Designing a nanobody against a DUF6958 family protein

The starting design is a nanobody (VHH) modelled against the helices and loops of a DUF6958 family protein from unclassified Haladaptatus.

Starting design: EVQLVESGGGLVQAGGSLRLSCVASGIDIEDDLLAWYRQPPGNERDWVATILGRYTAYADSVKGRFTVSRDNAKNTLYLQMNSLEPEDTATYYCWDDDYRIWGQGTLVTVSS

Target: MHQPISTQYPDFDRDDASIDDEKYGAVRDAIKACLGEHGALTFAELVDDVDAHIGEAFDGSVLWFVTRVKLDLENEDVIERVTGTTPQQLRLVG

Predicted structure:
């Protein structure tokens, strides 16, 4: 799925054909674990927590991967923005 | 009212440099996810760079040449563009993901 949920939400990176599956999976698991543990986090808090969770050996831009995976999880209704929060807060759906 | 206003675009020769600014009003950008996008003539809007706190990320096509930064005291997002190429010609937009708003855009034309 390459379109944002909203027509006003821009694609962060439209060409993801070369995304490393292991790195993607590690970040996806970390996002879900961190939100599961803390309930809701601001995006800045989430990036910090994922960075700590995956460790210094991670080869890649943490911000790029967290943002890319976060967009996918939002599109899949796995995570959501908490209504009325600024800066944005994210939580697991359900 | 919430606004983002870009400036600093213009005509520059290949190999040159430009610094774009995006001034925010009506909001505090310090903790927001902020980004630069660009729309080449006749093409879709492409992601360029993102900044969130101490973290930055760049499209492969601009790595090593462009630097995104912010000045929270001036409520301003910057894009320093060095070693410009004709392929960098585009209208550049700033984006605040928290408020889901775009600026009006600033045109950069890089001549060979």
């Amino acid at each position: 799925m390459h379109q944002p949920i909203s027509t006003q939400y821009p694609d962060f990176d439209r060409d993801d054909a070369s995304i490393d599956d292991e790195k993607y999976g590690a970040v996806r698991d970390a996002i879900k674990a961190c939100l599961g543990e803390h309930g809701a986090l601001t995006f800045a808090e989430l990036v910090d927590d994922v960075d700590a969770h995956i460790g210094e050996a991670f080869d890649g831009s943490v911000l790029w991967f967290v943002t890319r995976v976060k967009l996918d999880l939002e599109n899949e209704d796995v995570i959501e923005r908490v209504t009325g929060t600024t800066p944005q807060q994210l939580r697991l759906v359900g | 009212e919430v606004q983002l206003v870009e400036s600093g675009g213009g005509l520059v020769q290949a190999g040159g440099s430009l610094r774009l600014s995006c001034v925010a009003s009506g909001i505090d950008i310090e903790d927001d996810l902020l980004a630069w996008y660009r729309q080449p003539p006749g093409n879709e809007r492409d992601w360029v760079a993102t900044i969130l706190g101490r973290y930055t990320a760049y499209a492969d096509s601009v790595k090593g040449r462009f630097t995104v930064s912010r000045d929270n005291a001036k409520n301003t997002l910057y894009l320093q563009m060095n070693s410009l190429e004709p392929e960098d010609t585009a209208t550049y937009y700033c984006w605040d993901d928290d408020y889901r708003i775009w600026g009006q855009g600033t045109l950069v034309t890089v001549s060979s």

Every structure here is computed, and every verdict on binding is a prediction drawn from a modelled interface, not a measurement. Residues are numbered sequentially along each chain, not by an antibody scheme.

In the binder's CDR2, L52 lies against target F43, A44, V47 and L63, while R54 and Y55 reach target D48 and D51. In CDR3, D97 forms salt bridges with target K70 and R81. CDR1 touches target F43 and P87, and the framework meets the target's loop from P10 to R14. Each variant makes one or more swaps in the incumbent, the best binder so far.

1. Q: What does D31N do in CDR1? A: The modelled interaction stays about the same. Binder D31 rests against target P87, whereas the neutral asparagine only grazes it, so neither this contact nor the charge seems to matter much. The starting design remains the incumbent.

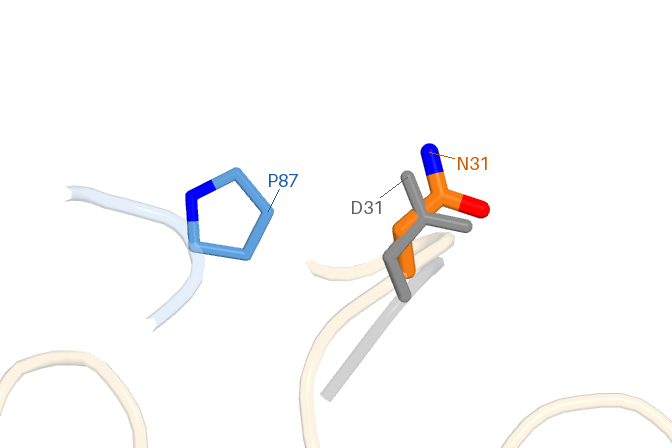
D31N beside target P87, with the old side chain gray, the new one orange and target residues blue. In every panel, a dashed line is a polar contact in that particular model; the description keeps to bonds found in a majority of the models.

2. Q: How does A57K fare in CDR2? A: The modelled interaction gets much weaker. The small alanine sits against target L63 and W64, while lysine meets target S61 and W64. The pose shifts, and the losses include binder L52's contact with target V47 and binder W95's with target P10. A long, charged side chain probably fits poorly beside this hydrophobic surface, and A57 stays.

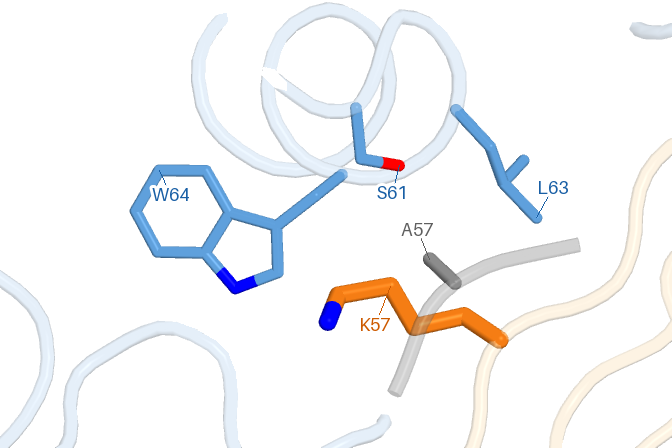
A57K with target S61, L63 and W64.

3. Q: What follows from Y55I/R100W? A: The modelled interaction is much weaker, and no reliable pose emerges. In the incumbent, Y55 lies on target V47, D51 and L63 and hydrogen-bonds to target D48 and D51, while R100 touches target Y9 and R81. Isoleucine cannot make those hydrogen bonds and tryptophan adds bulk, so either swap could be responsible. Neither is kept.

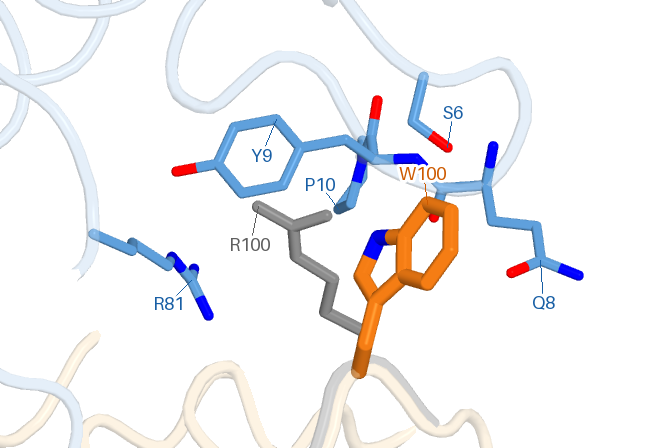
R100W, laid onto the earlier design's pose, with target S6, Q8, Y9, P10 and R81.

4. Q: What happens when L52Y puts an aromatic ring in CDR2? A: The modelled interaction weakens sharply, so leucine stays. It nestles among target F43, A44, V47 and L63, whereas the tyrosine variant cannot be placed with confidence. This nonpolar patch may lack room for the ring.

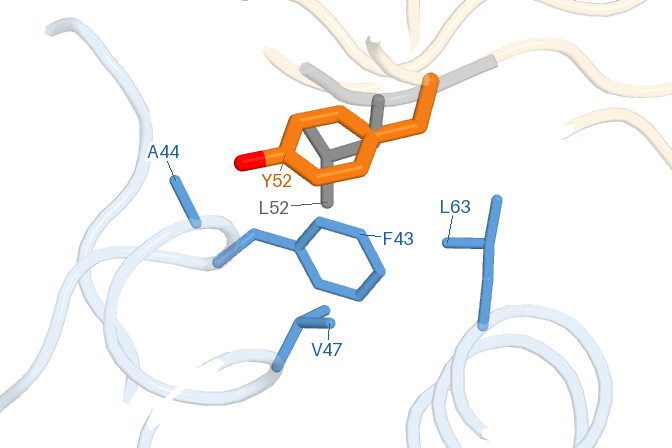
L52Y among target F43, A44, V47 and L63.

5. Q: How does the more positive CDR3 of D97R/Y99K compare? A: The modelled interaction gets weaker. R97 gives up the aspartate's salt bridges to target K70 and R81 and lies against target Q8 and Y9. K99 loses the tyrosine's contact with target T86, and the binder shifts. Reversing a charge that faces basic residues is a plausible cause, though the pair does not isolate it. Both swaps are dropped.

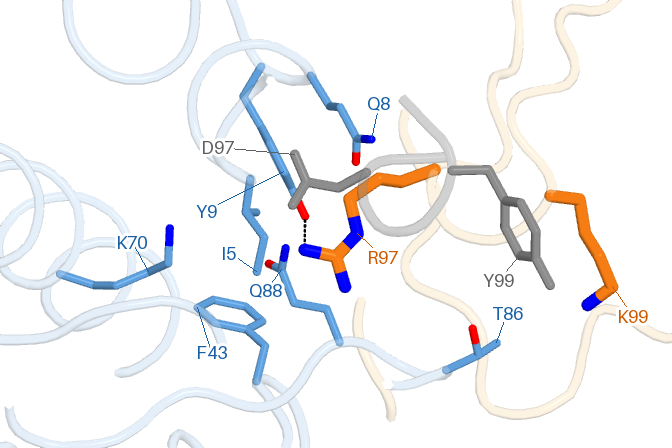
D97R/Y99K with target residues including Q8, Y9, K70 and T86.

6. Q: What about Y99T alone? A: The modelled interaction gets stronger, and this variant becomes the incumbent. Tyrosine leans on target T86, but threonine has no lasting target contact, and binder T50 also parts from target F12. These contacts do not explain the gain.

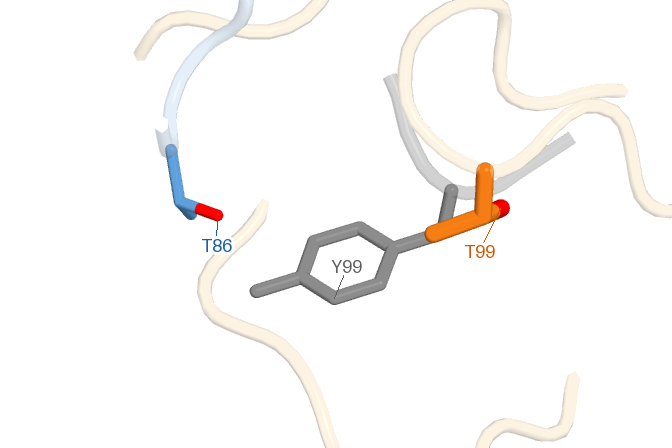
Y99T beside target T86.

7. Q: What comes of removing a CDR1 charge with D28S? A: The modelled interaction is essentially unchanged. Neither aspartate nor serine keeps in touch with the target, which fits a position outside the interface. The swap is not carried forward.

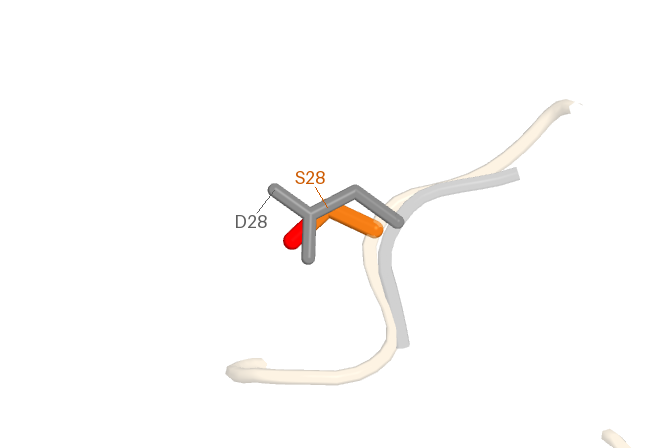
D28S, with no target residue near enough to be drawn.

8. Q: Where does D97S/R100M lead? A: To a much weaker modelled interaction, so the incumbent stands. Serine loses the aspartate's salt bridges to target K70 and R81 and its hydrogen bond to target Q88. Methionine merely brushes target Q8, where arginine touches and hydrogen-bonds to target Y9. The backbone of binder D98 also lets go of target R81. Losing this polar network probably explains the drop, though each swap's share is unknown.

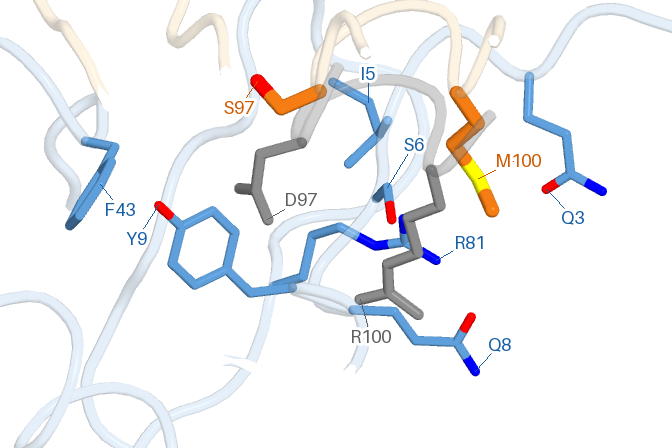
D97S/R100M with target residues including Q8, Y9, F43 and R81.

9. Q: How does CDR2 respond to I51Y/Y55S? A: The modelled interaction becomes far weaker, with no dependable pose. In the incumbent, I51 hardly reaches target L63, while Y55 spans target V47, L63, D48 and D51. Serine is probably too short to do the same, but the bulky Y51 could also disturb the loop. Both swaps are set aside.

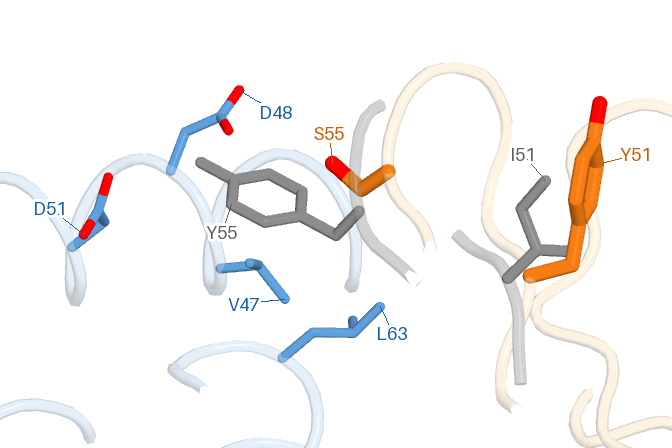
I51Y/Y55S with target V47, D48, D51 and L63.

10. Q: What is the effect of T50V/W95F? A: The modelled interaction weakens, and the incumbent holds. Valine touches target L63 just as threonine does, while phenylalanine keeps the tryptophan's contact with target Y9 but misses P10. Binder R54 and Y55 also lose a salt bridge and packing, respectively, with target D51. The smaller ring may cover the target loop less well, but the two swaps cannot be separated.

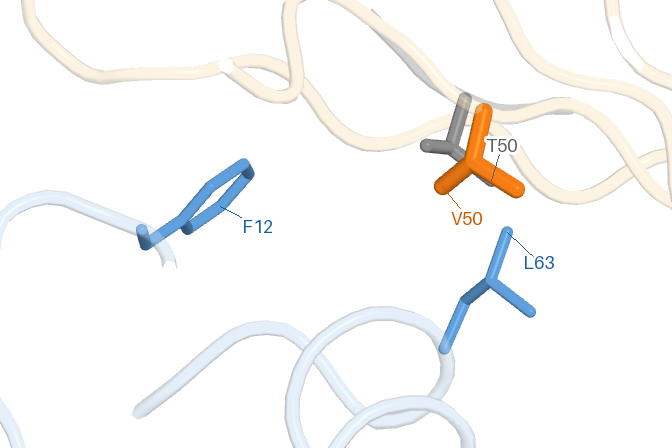
T50V with target F12 and L63.

11. Q: Binder R100 sits near the like-charged target R81, so what does R100L do? A: It makes the modelled interaction weaker. Leucine lies against target Q8 and gives up the arginine's packing and hydrogen bond with target Y9. Binder D97 and D98 lose hydrogen bonds to target Q88 and R81, respectively. The arginine's polar contacts seem to outweigh any repulsion, and it stays.

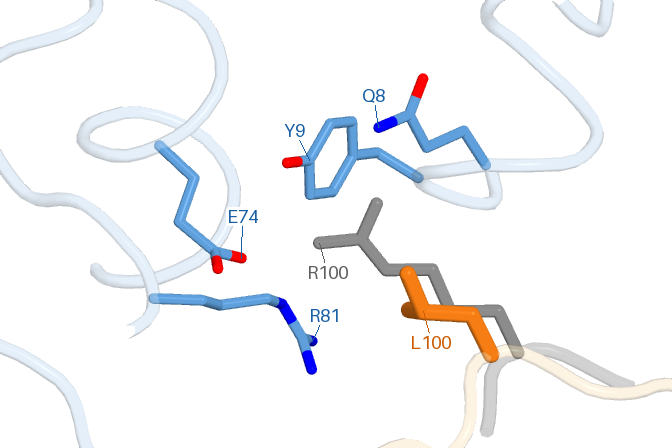
R100L with target Q8, Y9, E74 and R81.

12. Q: How does L52F, a ring without a hydroxyl, fare? A: The modelled interaction gets much weaker, and L52 is retained. No trustworthy pose replaces the leucine's fit against target F43, A44, V47 and L63. Since phenylalanine and tyrosine fare alike, ring size or shape is a likelier obstacle than polarity.

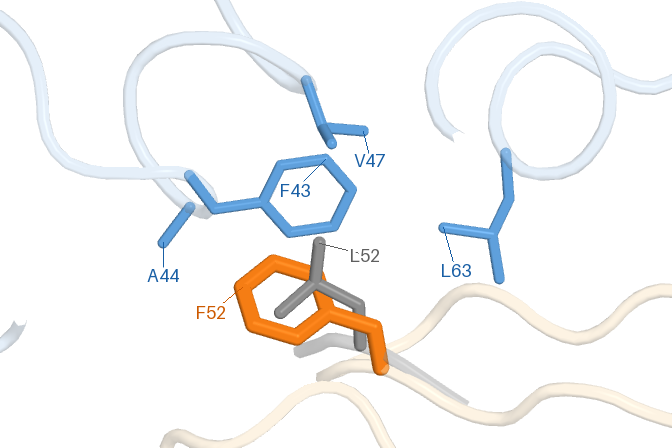
L52F among target F43, A44, V47 and L63.

13. Q: What happens with E30K/Y55R? A: The modelled interaction grows stronger, and both swaps join Y99T in the incumbent. R55 keeps the tyrosine's packing on target V47, D51 and L63 and replaces its hydrogen bonds with salt bridges to target D48 and D51. Binder R54 loses its bridge to target D51, while binder R100 gains one to target E74. Arginine's long stem and charged tip seem suited to a hydrophobic patch with an acidic rim. Position 30 has no stable contact before or after, but its charge reversal may contribute too.

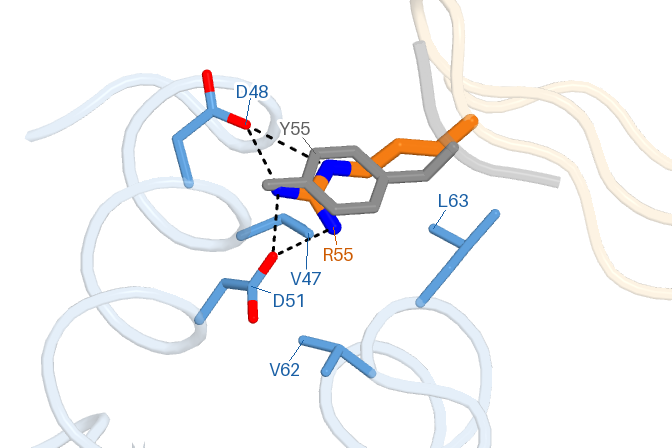
Y55R with target V47, D48, D51, V62 and L63.

14. Q: What does D98Q change in CDR3? A: The modelled interaction holds roughly level. Glutamine keeps the backbone hydrogen bond to target R81 but loses the aspartate's contacts with target Q88, and binder D97 loses its bond there too. Those contacts appear dispensable here, though the incumbent keeps D98.

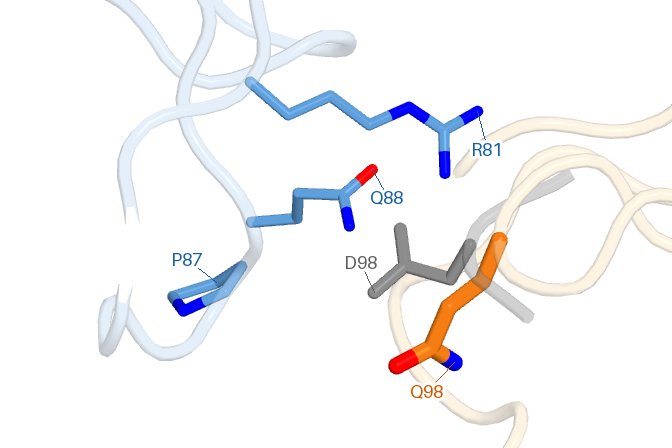
D98Q with target R81, P87 and Q88.

15. Q: How does L33I, a swap between isomers, turn out? A: The modelled interaction is far weaker, so L33 stays. Leucine touches target F43 and T67, whereas isoleucine keeps only F43. Branching next to the backbone may fit badly here, since the lost contact alone hardly explains so large a drop.

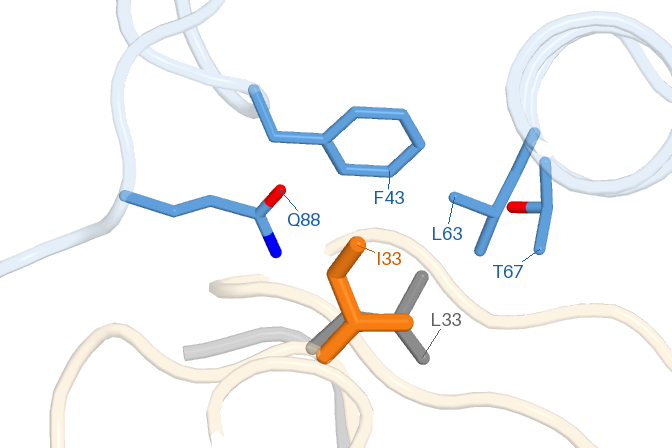
L33I with target F43, L63, T67 and Q88.

16. Q: And D32I, one position earlier? A: The modelled interaction strengthens, and the swap enters the incumbent. Aspartate has no settled target contact, while isoleucine rests on target P87. Binder D98 regains contact with that proline as binder D31 loses it. A nonpolar side chain is plausibly a better partner for the proline ring.

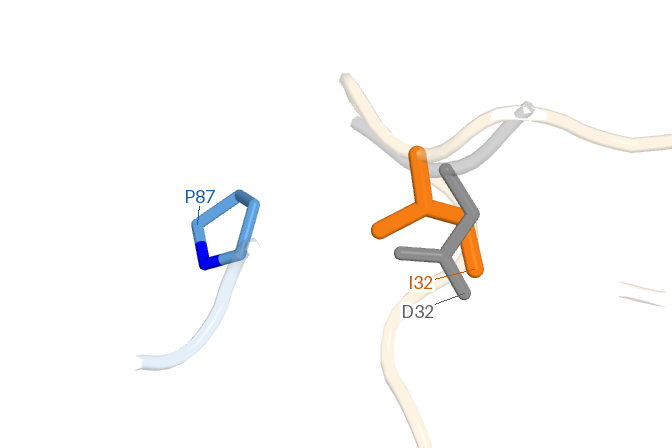
D32I beside target P87.

17. Q: What does the polar swap L33Q bring? A: A modelled interaction of about the same strength. Glutamine still lies against target F43 and hydrogen-bonds to target T67 in place of the leucine's packing. Elsewhere, the binder gains contacts with target W64, Y9 and R81 but loses hydrogen bonds to target Q88. Reach may matter more than polarity at this position. The incumbent is unchanged.

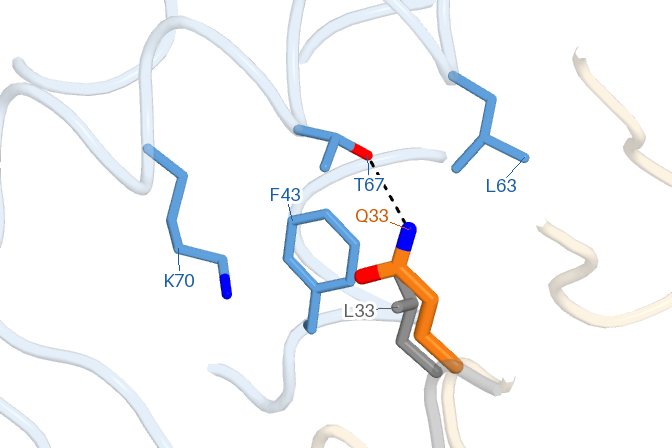
L33Q with target F43, L63, T67 and K70.

18. Q: What results from shortening that side chain with L33A? A: The modelled interaction gets weaker, and leucine is kept. Alanine touches target F43 but not T67, and binder D98 loses a hydrogen bond to target Q88, although some packing is gained elsewhere. Together, the swaps at position 33 suggest a need to reach both target F43 and T67, with isoleucine paying an extra price for its shape.

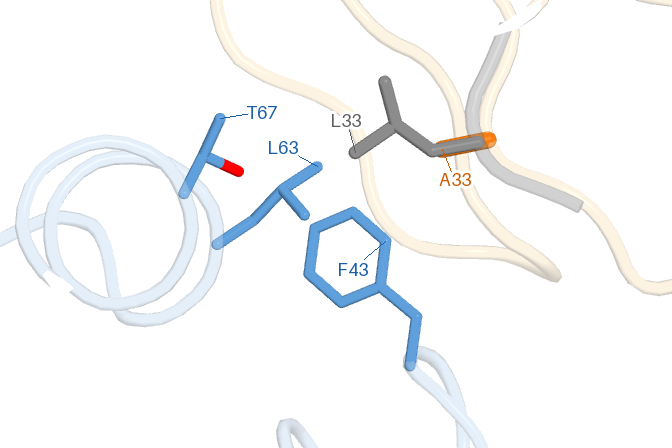
L33A with target F43, L63 and T67.

The best design overall carries E30K/D32I/Y55R/Y99T. Its modelled interaction is much stronger than that of the starting design, and its interface is predicted with confidence.

Final design: EVQLVESGGGLVQAGGSLRLSCVASGIDIKDILLAWYRQPPGNERDWVATILGRRTAYADSVKGRFTVSRDNAKNTLYLQMNSLEPEDTATYYCWDDDTRIWGQGTLVTVSS

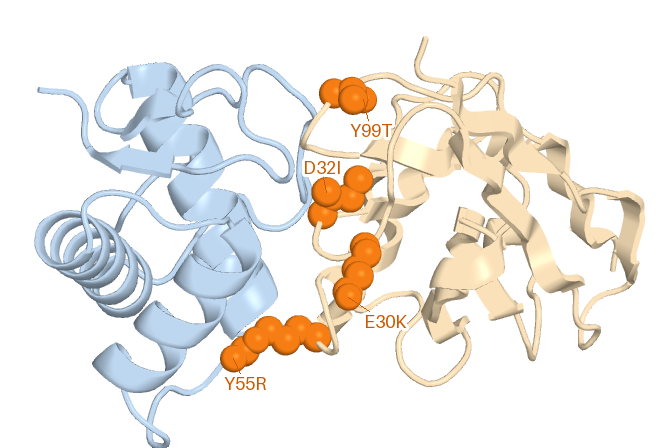
The final complex, with the target pale blue, the binder pale orange and the side chains of E30K/D32I/Y55R/Y99T as orange spheres.

On the target's hydrophobic patch of F43, A44, V47 and L63, the predictions favor leucine at binder position 52. Beside it, they favor a long side chain at 55 that can also bond to target D48 and D51, with arginine doing best, though it is tested only alongside E30K. In CDR1, they favor isoleucine at 32 against target P87, and leucine or glutamine at 33 to span target F43 and T67.

In CDR3, the favored designs keep an acidic residue at 97 facing target K70 and R81, though the evidence comes from paired swaps. They also keep arginine at 100, which ends up bridging to target E74, and prefer threonine to tyrosine at 99. Binder Y37, W95 and W102 cover target P10, binder W47 lies on target F12, D13 and W64, and binder E44 pairs with target R14, but none of these is tested alone. Binder positions 28, 31 and 98 tolerate the neutral polar swaps tried.

The predictions argue against aromatic rings at binder position 52, lysine at 57, isoleucine or alanine at 33 and leucine at 100. They also disfavor T50V/W95F and the paired swaps that shorten the side chain at 55 or remove the acid at 97.